Client: The target is the addiction module antidote protein HigA from Leptospira: MSKKYNPHPGNILRDYLDEIGVSQYKLAAETGIPRSNLSNLILGKRSVTPEIAMRLGKFFGQTPKFWLNLQATHDLFEVQNVHGREIDKIRKYSEAV

The starting antibody Fv, numbered sequentially along each chain, is: VH: QVQLQESGPGLVKPSETLSLTCTVSGFSIKKADWHWVRQAPGKGLEWLGVIDVKEEAYYNTPFTSRLTISVDTSKNQFSLKLSSVTAADTAVYYCAREEDTTMQHWGQGTLVTVSS VL: EIVLTQSPDFQSVTPKEKVTITCRASQSVGSDLHWYQQKPDQSPKLLIKHATELLSGIPSRFSGSGSGTDFTLTINSLEAEDAATYYCQQSHIILLTFGQGTKLEIK

Co-folded model of the target and the binder:
């Protein structure tokens, strides 16, 4: 079920904008986030940065941590999908043999 | 496939309102953001403004008091009105569709001359 | 406002030569810099988007480079049909701006 499910934070932003009827132009105007950064974020071509998270959090009435956690979750799943076999071979640190 | 065509009077008297329409075919006007750009004879390109998918307009600073951009979804058209024109407003006016934050589809342009 | 300054304003060039046009932004625009070609009595045509991405149908002799404030359009082997005016344009902020243009003519 969840193996390939890895929504980008931009997907969540797009859905939210559609729900509340706010354009990318309006979001850029109200938050000061560059229009291209919003477009790239929604297309999944850009990550949520701390500044973007703070600005979105202020506009939507959320903590910046909400947006940062969406990004972190996405990034961890991507690393697992691409490098998971190599990473799974790493042994947990333990005391001397 | 997407075609844009500017139309309107080619001659406008000083102090009157310049009014242009861009007719869009092959694409729903509701699904994109639409720009107006002009070019005075022998000069460079000047961005005038954009109207977004929610029909909100954003204007270049010098034009905020004189420029109105609007949409008529029933005719698949968007329009420009520029009030109180002078000879400095003589230009070729282009409409364009935004795609991927760029203007990839342009009308052919229409010359509007402001003269007595 | 972000001012884009192109260099040169005008250049007379010989076919087959390499041509370089620069665009300098007054503040960083990241990769949000685009290049348009305009031939006499024609509409502008997008050549390069996002600094380096060549649009479909544009000859491979065109390329773009740069990020931040300094950008370059290169034509590696000029053809006669490349005689035109070239504009850079930024979309980093809502208030879009164009460079003043660079006119290329054939010697």
């Amino acid at each position: 079920m969840s193996k390939k499910y890895n929504p980008h934070p931009g997907n969540i932003l797009r859905d939210y904008l559609d729900e509340i009827g706010v354009s990318q132009y309006k979001l850029a105007a109200e938050t000061g986030i560059p229009r291209s950064n919003l477009s790239n974020l929604i297309l999944g071509k850009r990550s949520v940065t701390p500044e973007i998270a703070m600005r979105l959090g202020k506009f939507f009435g959320q903590t910046p941590k909400f947006w940062l956690n969406l990004q972190a979750t996405h990034d961890l799943f991507e690393v697992q999908n691409v490098h998971g076999r190599e990473i799974d071979k790493i042994r947990k640190y333990s005391e001397a043999v | 496939q997407v075609q844009l065509q500017e139309s309107g009077p080619g001659l406008v008297k000083p102090s009157e309102t310049l009014s242009l329409t861009c007719t869009v075919s092959g694409f729903s006007i509701k699904k994109a953001d639409w720009h107006w750009v002009r070019q005075a004879p022998g000069k460079g390109l000047e961005w005038l403004g954009v109207i977004d998918v929610k029909e909100e307009a954003y204007y270049n600073t010098p034009f905020t008091s004189r420029l109105t951009i609007s949409v008529d979804t029933s005719k698949n058209q968007f329009s420009l009105k520029l009030s109180s024109v002078t000879a400095a407003d003589t230009a070729v006016y282009y409409c364009a569709r935004e795609e991927d934050t760029t203007m990839q589809h342009w009308g052919q342009g229409t010359l509007v001359t402001v003269s007595s | 406002e972000i001012v884009l300054t192109q260099s040169p304003d005008f250049q007379s060039v010989t076919p087959k030569e390499k041509v370089t046009i620069t665009c300098r932004a007054s503040q960083s625009v990241g990769s949000d810099l685009h290049w348009y070609q305009q031939k006499p009595d024609q509409s502008p045509k997008l050549l390069i988007k996002h600094a380096t991405e060549l649009l479909s149908g544009i000859p491979s002799r065109f390329s773009g480079s740069g990020s931040g404030t300094d950008f370059t359009l290169t034509i590696n082997s000029l053809e006669a049909e490349d005689a035109a005016t070239y504009y850079c344009q930024q979309s980093h902020i809502i208030l879009l701006t164009f460079g003043q243009g660079t006119k290329l003519e054939i010697k």

Consultant: The structures and the effect of every edit are inferred from computer predictions of the complex, not from measurements.

Client: What happens with VH Asp52Leu and VH Asp100Tyr together?

Consultant: The predicted effect is strongly negative. In the starting design, VH Asp52 in CDR-H2 hydrogen-bonds to target Ser23 and rests against Ser23 and Tyr25, while VH Asp100 has no stable contact. The variant cannot be placed reliably on the target. Leucine's inability to make that hydrogen bond is a plausible cause, but either edit could contribute.

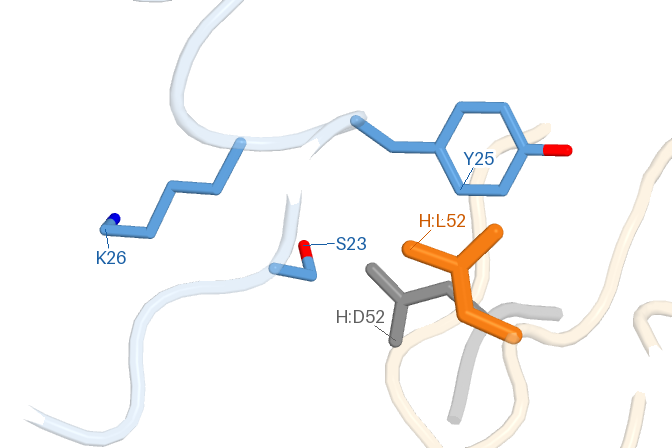
VH Asp52Leu, with the old side chain gray, the new one orange, and target Ser23, Tyr25 and Lys26 blue. Only one of the repeated predictions is pictured each time, with dashes for its possible hydrogen bonds; some don't hold up in repeat predictions, and the text doesn't count them.

Client: And VH Asp33Asn, in CDR-H1?

Consultant: The modelled interface improves, and this variant becomes the incumbent. Asparagine keeps aspartate's contact with target Tyr25 but gives up its salt bridge to Arg35, which VL Ile94 now touches. VH Glu98 already pairs with that arginine, so a second acid may be unnecessary, and a neutral amide may be easier to bury.

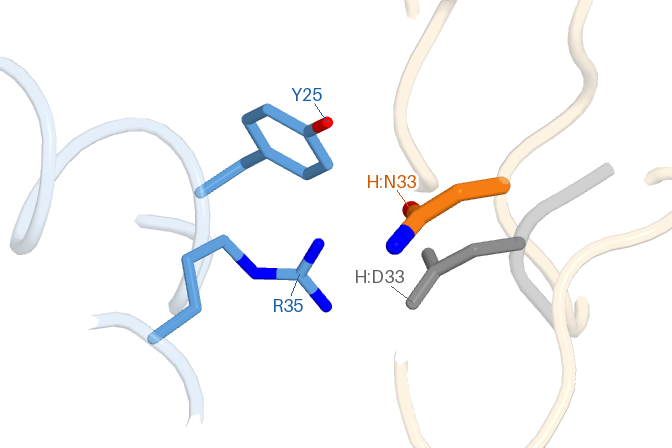
VH Asp33Asn beside target Tyr25 and Arg35.

Client: With that carried forward, how does VL Leu96Glu fare?

Consultant: It is a poorer predicted binder. This CDR-L3 leucine has no lasting target contact, whereas glutamate forms a salt bridge with target Arg35. Meanwhile VH Asn33 loses touch with target Tyr25. Another acid near the arginine may not repay the cost of shedding its water.

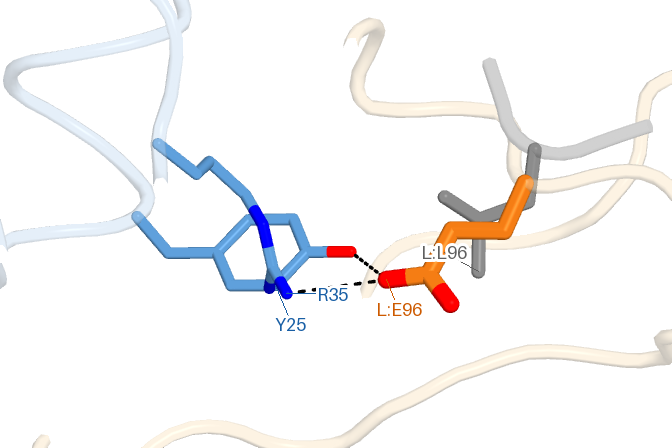
VL Leu96Glu with target Tyr25 and Arg35.

Client: What about VH Asp52Tyr?

Consultant: It is predicted to weaken binding greatly. Aspartate's hydrogen bond to target Ser23 and contact with Tyr25 give way to a complex with no dependable arrangement. As a lone edit, it suggests that the space beside this target loop suits a short polar group better than a bulky ring.

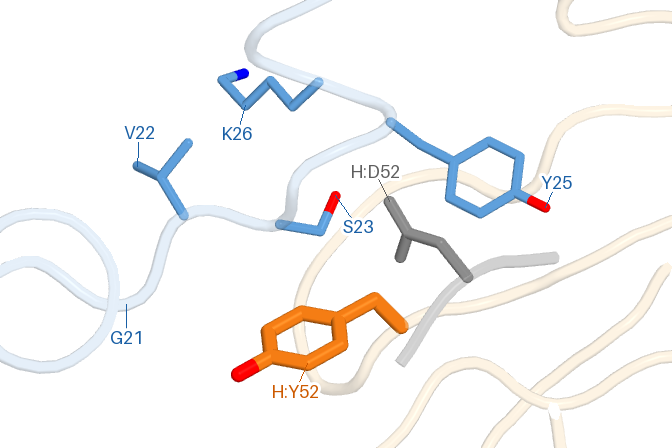
VH Asp52Tyr with target Gly21, Val22, Ser23, Tyr25 and Lys26.

Client: How do VH Val50Ile and VH Tyr58Phe do as a pair?

Consultant: The modelled interface deteriorates. Both CDR-H2 positions still meet target Tyr25, and phenylalanine also reaches Lys26, but VH Asn33 and Asp52 lose their contacts with that tyrosine. The fit around its ring seems sensitive even to conservative changes, though neither edit can be singled out.

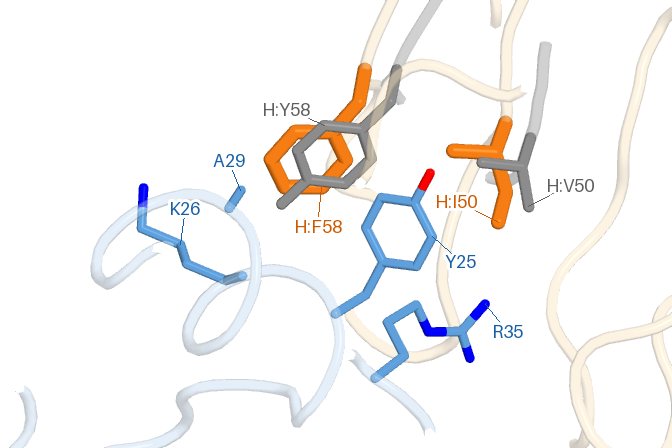
VH Val50Ile and Tyr58Phe with target Tyr25, Lys26, Ala29 and Arg35.

Client: And VH Tyr58Asp with VL Ile94Gln?

Consultant: That variant is a far poorer predicted binder, with no trustworthy placement. In the incumbent, both residues lie against target Tyr25, and VL Ile94 also touches target Ala29 and Arg35. Replacing a ring and a hydrocarbon with polar groups probably strips nonpolar cover from this helical patch.

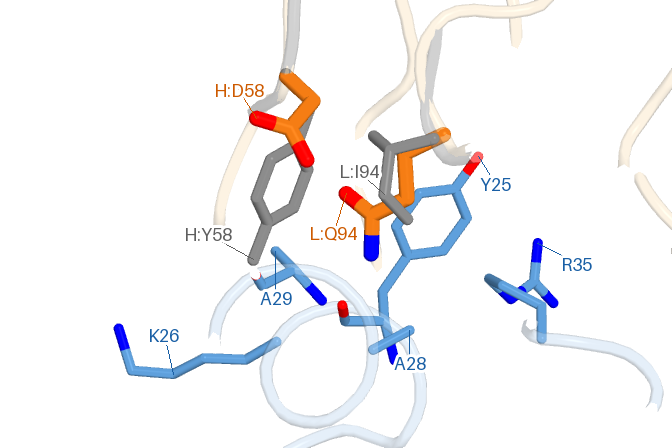
VH Tyr58Asp and VL Ile94Gln, laid onto the incumbent's pose, with target Tyr25, Lys26, Ala28, Ala29 and Arg35.

Client: What does VH Asn33Leu do?

Consultant: Its predicted effect is strongly negative. Leucine touches target Tyr25 as asparagine does, and VL Ile94 adds a contact with target Ala28, so the contacts do not explain the drop. With aspartate and asparagine both ahead of leucine, the position appears to prefer a small polar side chain.

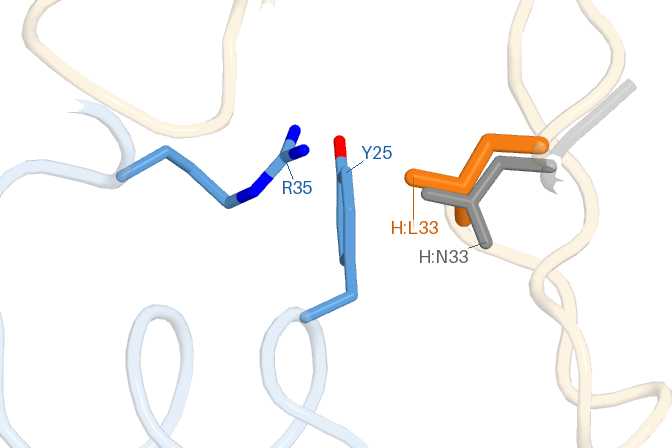
VH Asn33Leu beside target Tyr25 and Arg35.

Client: How about VH Glu56Tyr?

Consultant: The edit is predicted to weaken binding. This CDR-H2 glutamate forms a salt bridge with target Lys26. Tyrosine still leans on the lysine but offers no opposite charge, which suggests that charge pairing matters more here than added surface.

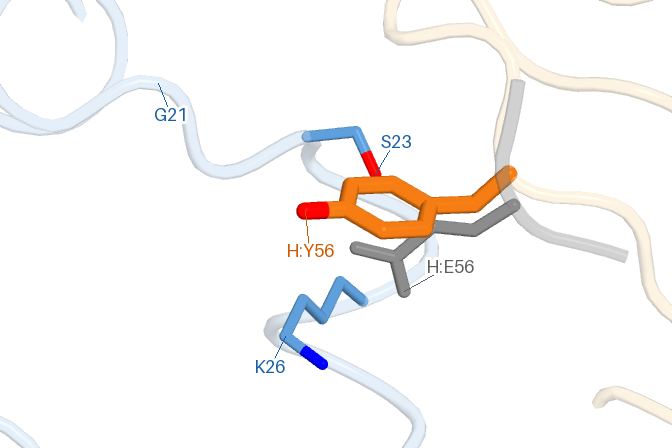
VH Glu56Tyr with target Gly21, Ser23 and Lys26.

Client: What if VH Asn33Asp is combined with VH Lys54Gln?

Consultant: The predicted effect is negative. VH Asp33 regains its salt bridge to target Arg35, while VL Ile94 loses contact with that arginine. VH Gln54 keeps lysine's contacts with target Gly21 and Ser23 and adds Val22. The result fits the earlier preference for asparagine, leaving glutamine's own effect unclear.

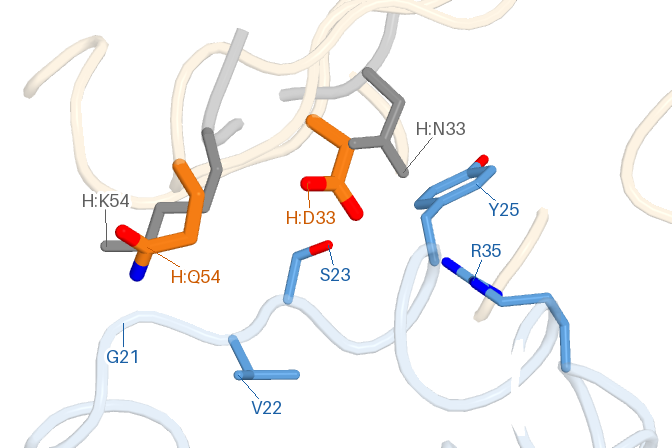
VH Asn33Asp and Lys54Gln with target Gly21, Val22, Ser23, Tyr25 and Arg35.

Client: And VH Glu98Asp, in CDR-H3?

Consultant: This is a better predicted binder and the new incumbent. The salt bridge to target Arg35 survives on a side chain one carbon shorter. VH Thr101 gains contact with target Ser36, while VH Asn33 eases away from target Tyr25. The shorter acid may let the loop settle more comfortably against the target helix.

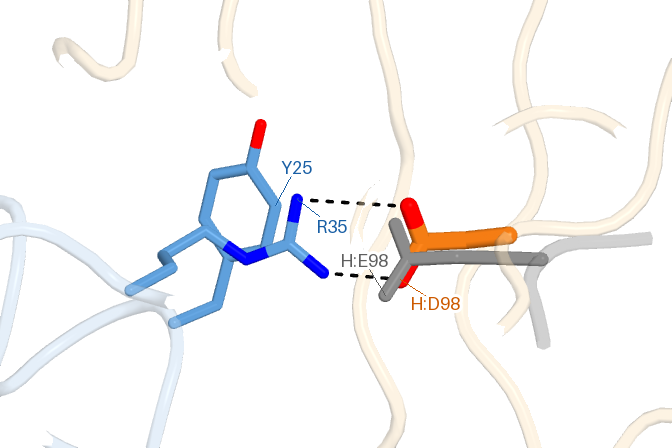
VH Glu98Asp beside target Tyr25 and Arg35.

Client: On that background, what does VL His92Asn do?

Consultant: The predicted effect is about neutral, so the incumbent keeps histidine. That CDR-L3 ring rests on target Pro34, whereas asparagine only grazes it. The contact apparently contributes little.

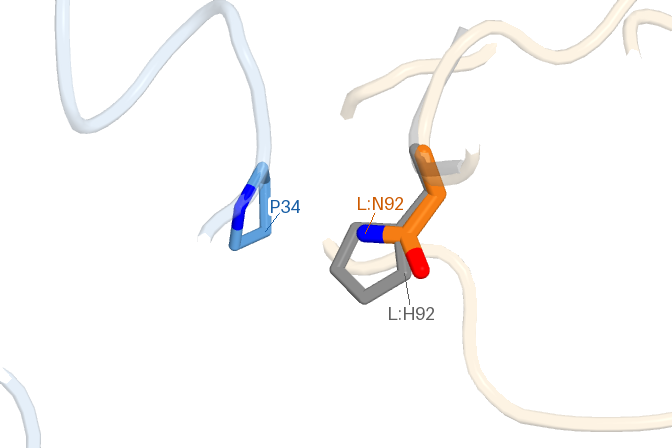
VL His92Asn beside target Pro34.

Client: What about VH Asp98Tyr?

Consultant: The modelled interface deteriorates sharply, leaving no convincing bound arrangement. Tyrosine removes the charge that pairs with target Arg35 and adds considerable bulk. Either could hurt at a position where both acids make the salt bridge and the shorter one does better.

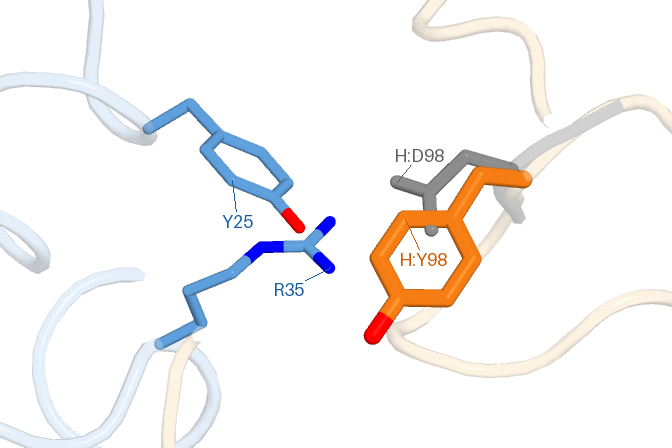
VH Asp98Tyr, laid onto the incumbent's pose, with target Tyr25 and Arg35.

Client: How does VH Asn33Val fare alongside VL Asp32Tyr?

Consultant: The pair is predicted to weaken binding greatly. Valine touches target Tyr25, which asparagine now only brushes. In CDR-L1, tyrosine trades aspartate's hydrogen bond to target Ser36 for one to Asn40 and lies against both. VH Thr101 loses target Ser36, and VL Ile94 loses target Arg35. A nonpolar residue at VH 33 echoes the leucine variant, but the VL edit may share responsibility.

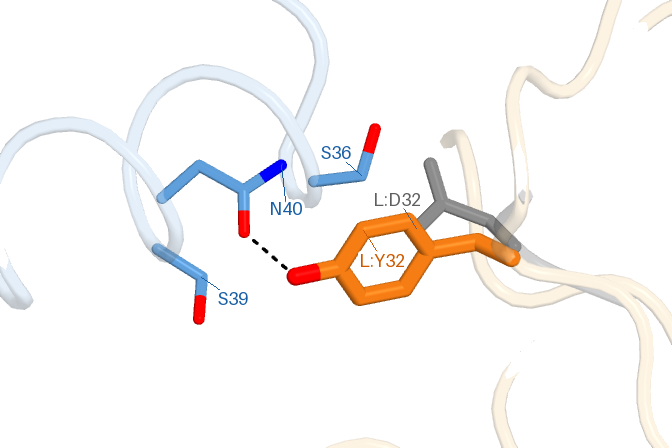
VL Asp32Tyr, with the old binder laid onto the new pose, near target Ser36, Ser39 and Asn40.

Client: And VH Tyr58Arg?

Consultant: It gives a much poorer predicted binder, whose position on the target is uncertain. The incumbent's tyrosine sits against target Tyr25. A flexible, charged arginine probably replaces that ring badly, and nearby target Lys26 may repel it.

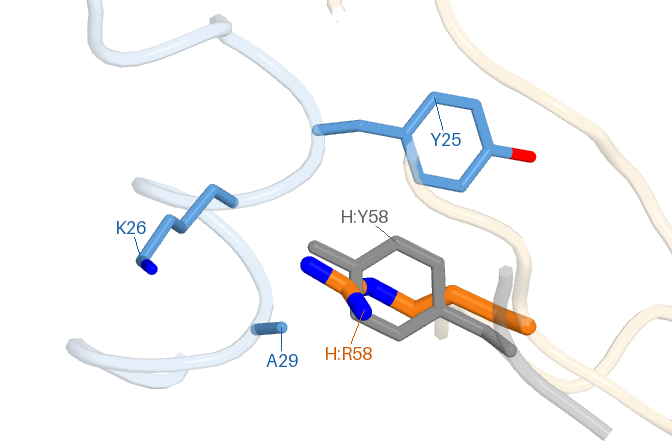
VH Tyr58Arg with target Tyr25, Lys26 and Ala29.

Client: What comes of VH Val53Ala with VL Ile94Tyr?

Consultant: The predicted effect is strongly negative, and no reliable complex emerges. VH Val53 only skims target Ser23, whereas VL Ile94 nestles among target Tyr25, Ala28, Ala29 and Arg35. Crowding by the larger tyrosine is a reasonable guess, although the two edits are not separated.

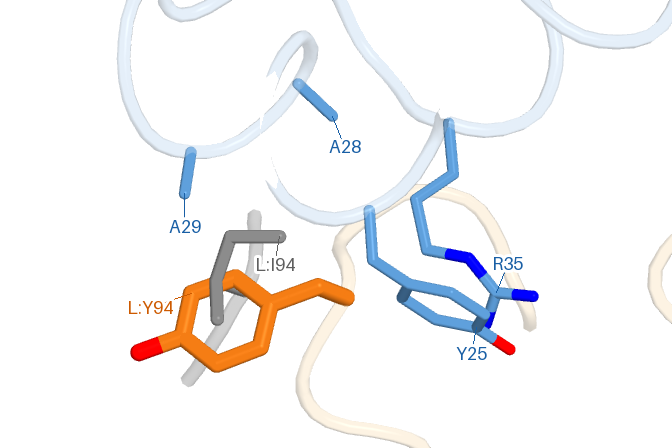
VL Ile94Tyr with target Tyr25, Ala28, Ala29 and Arg35.

Client: How about VH Thr101Ser?

Consultant: The modelled interface deteriorates. This CDR-H3 threonine lies against target Arg35 and Ser36. Serine instead hydrogen-bonds to the arginine, and VH Asp100 gains a hydrogen bond to target Ser39. Those bonds apparently do not make up for the close fit that threonine's methyl group provides.

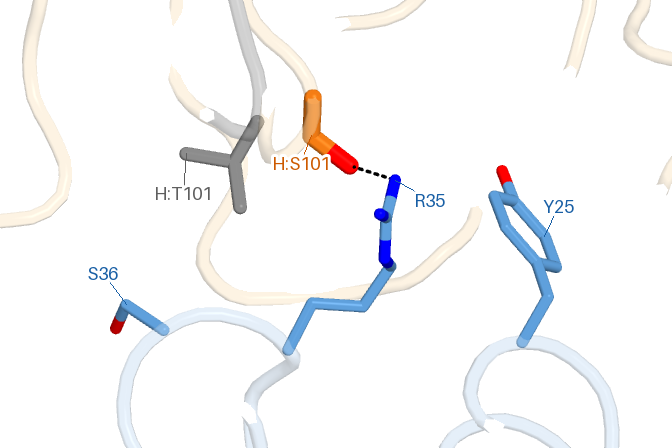
VH Thr101Ser with target Tyr25, Arg35 and Ser36.

Client: And VL His92Asn together with VL Ile93Thr?

Consultant: The pair is predicted to strengthen binding, and both edits join the incumbent. VL Asn92 again only grazes target Pro34, neither residue at VL 93 holds a target contact, and VL Ile94 loses target Arg35. Since His92Asn alone is neutral, the gain points to Ile93Thr, by itself or in concert with asparagine. The contacts do not reveal why.

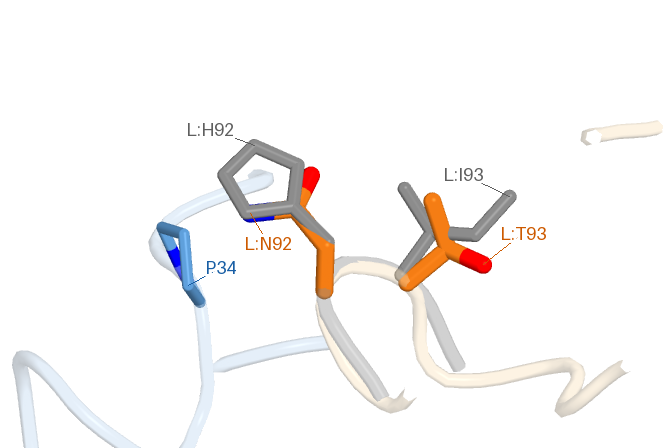
VL His92Asn and Ile93Thr near target Pro34.

Client: Which design is best overall?

Consultant: The one carrying VH Asp33Asn, VH Glu98Asp, VL His92Asn and VL Ile93Thr. It is a far better predicted binder than the start, with a confidently modelled interface: VH: QVQLQESGPGLVKPSETLSLTCTVSGFSIKKANWHWVRQAPGKGLEWLGVIDVKEEAYYNTPFTSRLTISVDTSKNQFSLKLSSVTAADTAVYYCARDEDTTMQHWGQGTLVTVSS VL: EIVLTQSPDFQSVTPKEKVTITCRASQSVGSDLHWYQQKPDQSPKLLIKHATELLSGIPSRFSGSGSGTDFTLTINSLEAEDAATYYCQQSNTILLTFGQGTKLEIK

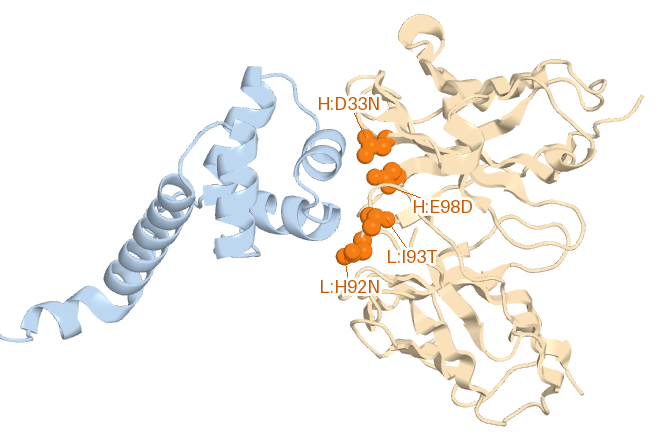
The whole final complex, with the target pale blue, the binder pale orange and side chains that differ from the start as orange spheres.

Client: So what does this target want from a binder?

Consultant: The predictions favor a snug, largely nonpolar surround for target Tyr25: valine at VH 50, tyrosine at VH 58 and isoleucine at VL 94, which also covers target Ala28 and Ala29. Around it they favor acids with specific target partners: VH Asp52 with Ser23, VH Glu56 with Lys26 and the short VH Asp98 with Arg35. VL Asp32 hydrogen-bonds to target Ser36, though its own importance is less certain. They also prefer a small neutral amide at VH 33, threonine at VH 101 against target Arg35 and Ser36, and threonine at VL 93 alongside Asn92.

They disfavor extra acids near target Arg35, bulky replacements at VH 52 or 98, nonpolar residues at VH 33 and charges at VH 58. An added salt bridge or hydrogen bond is no guarantee of better predicted binding here, where side-chain size and fit appear to count as much.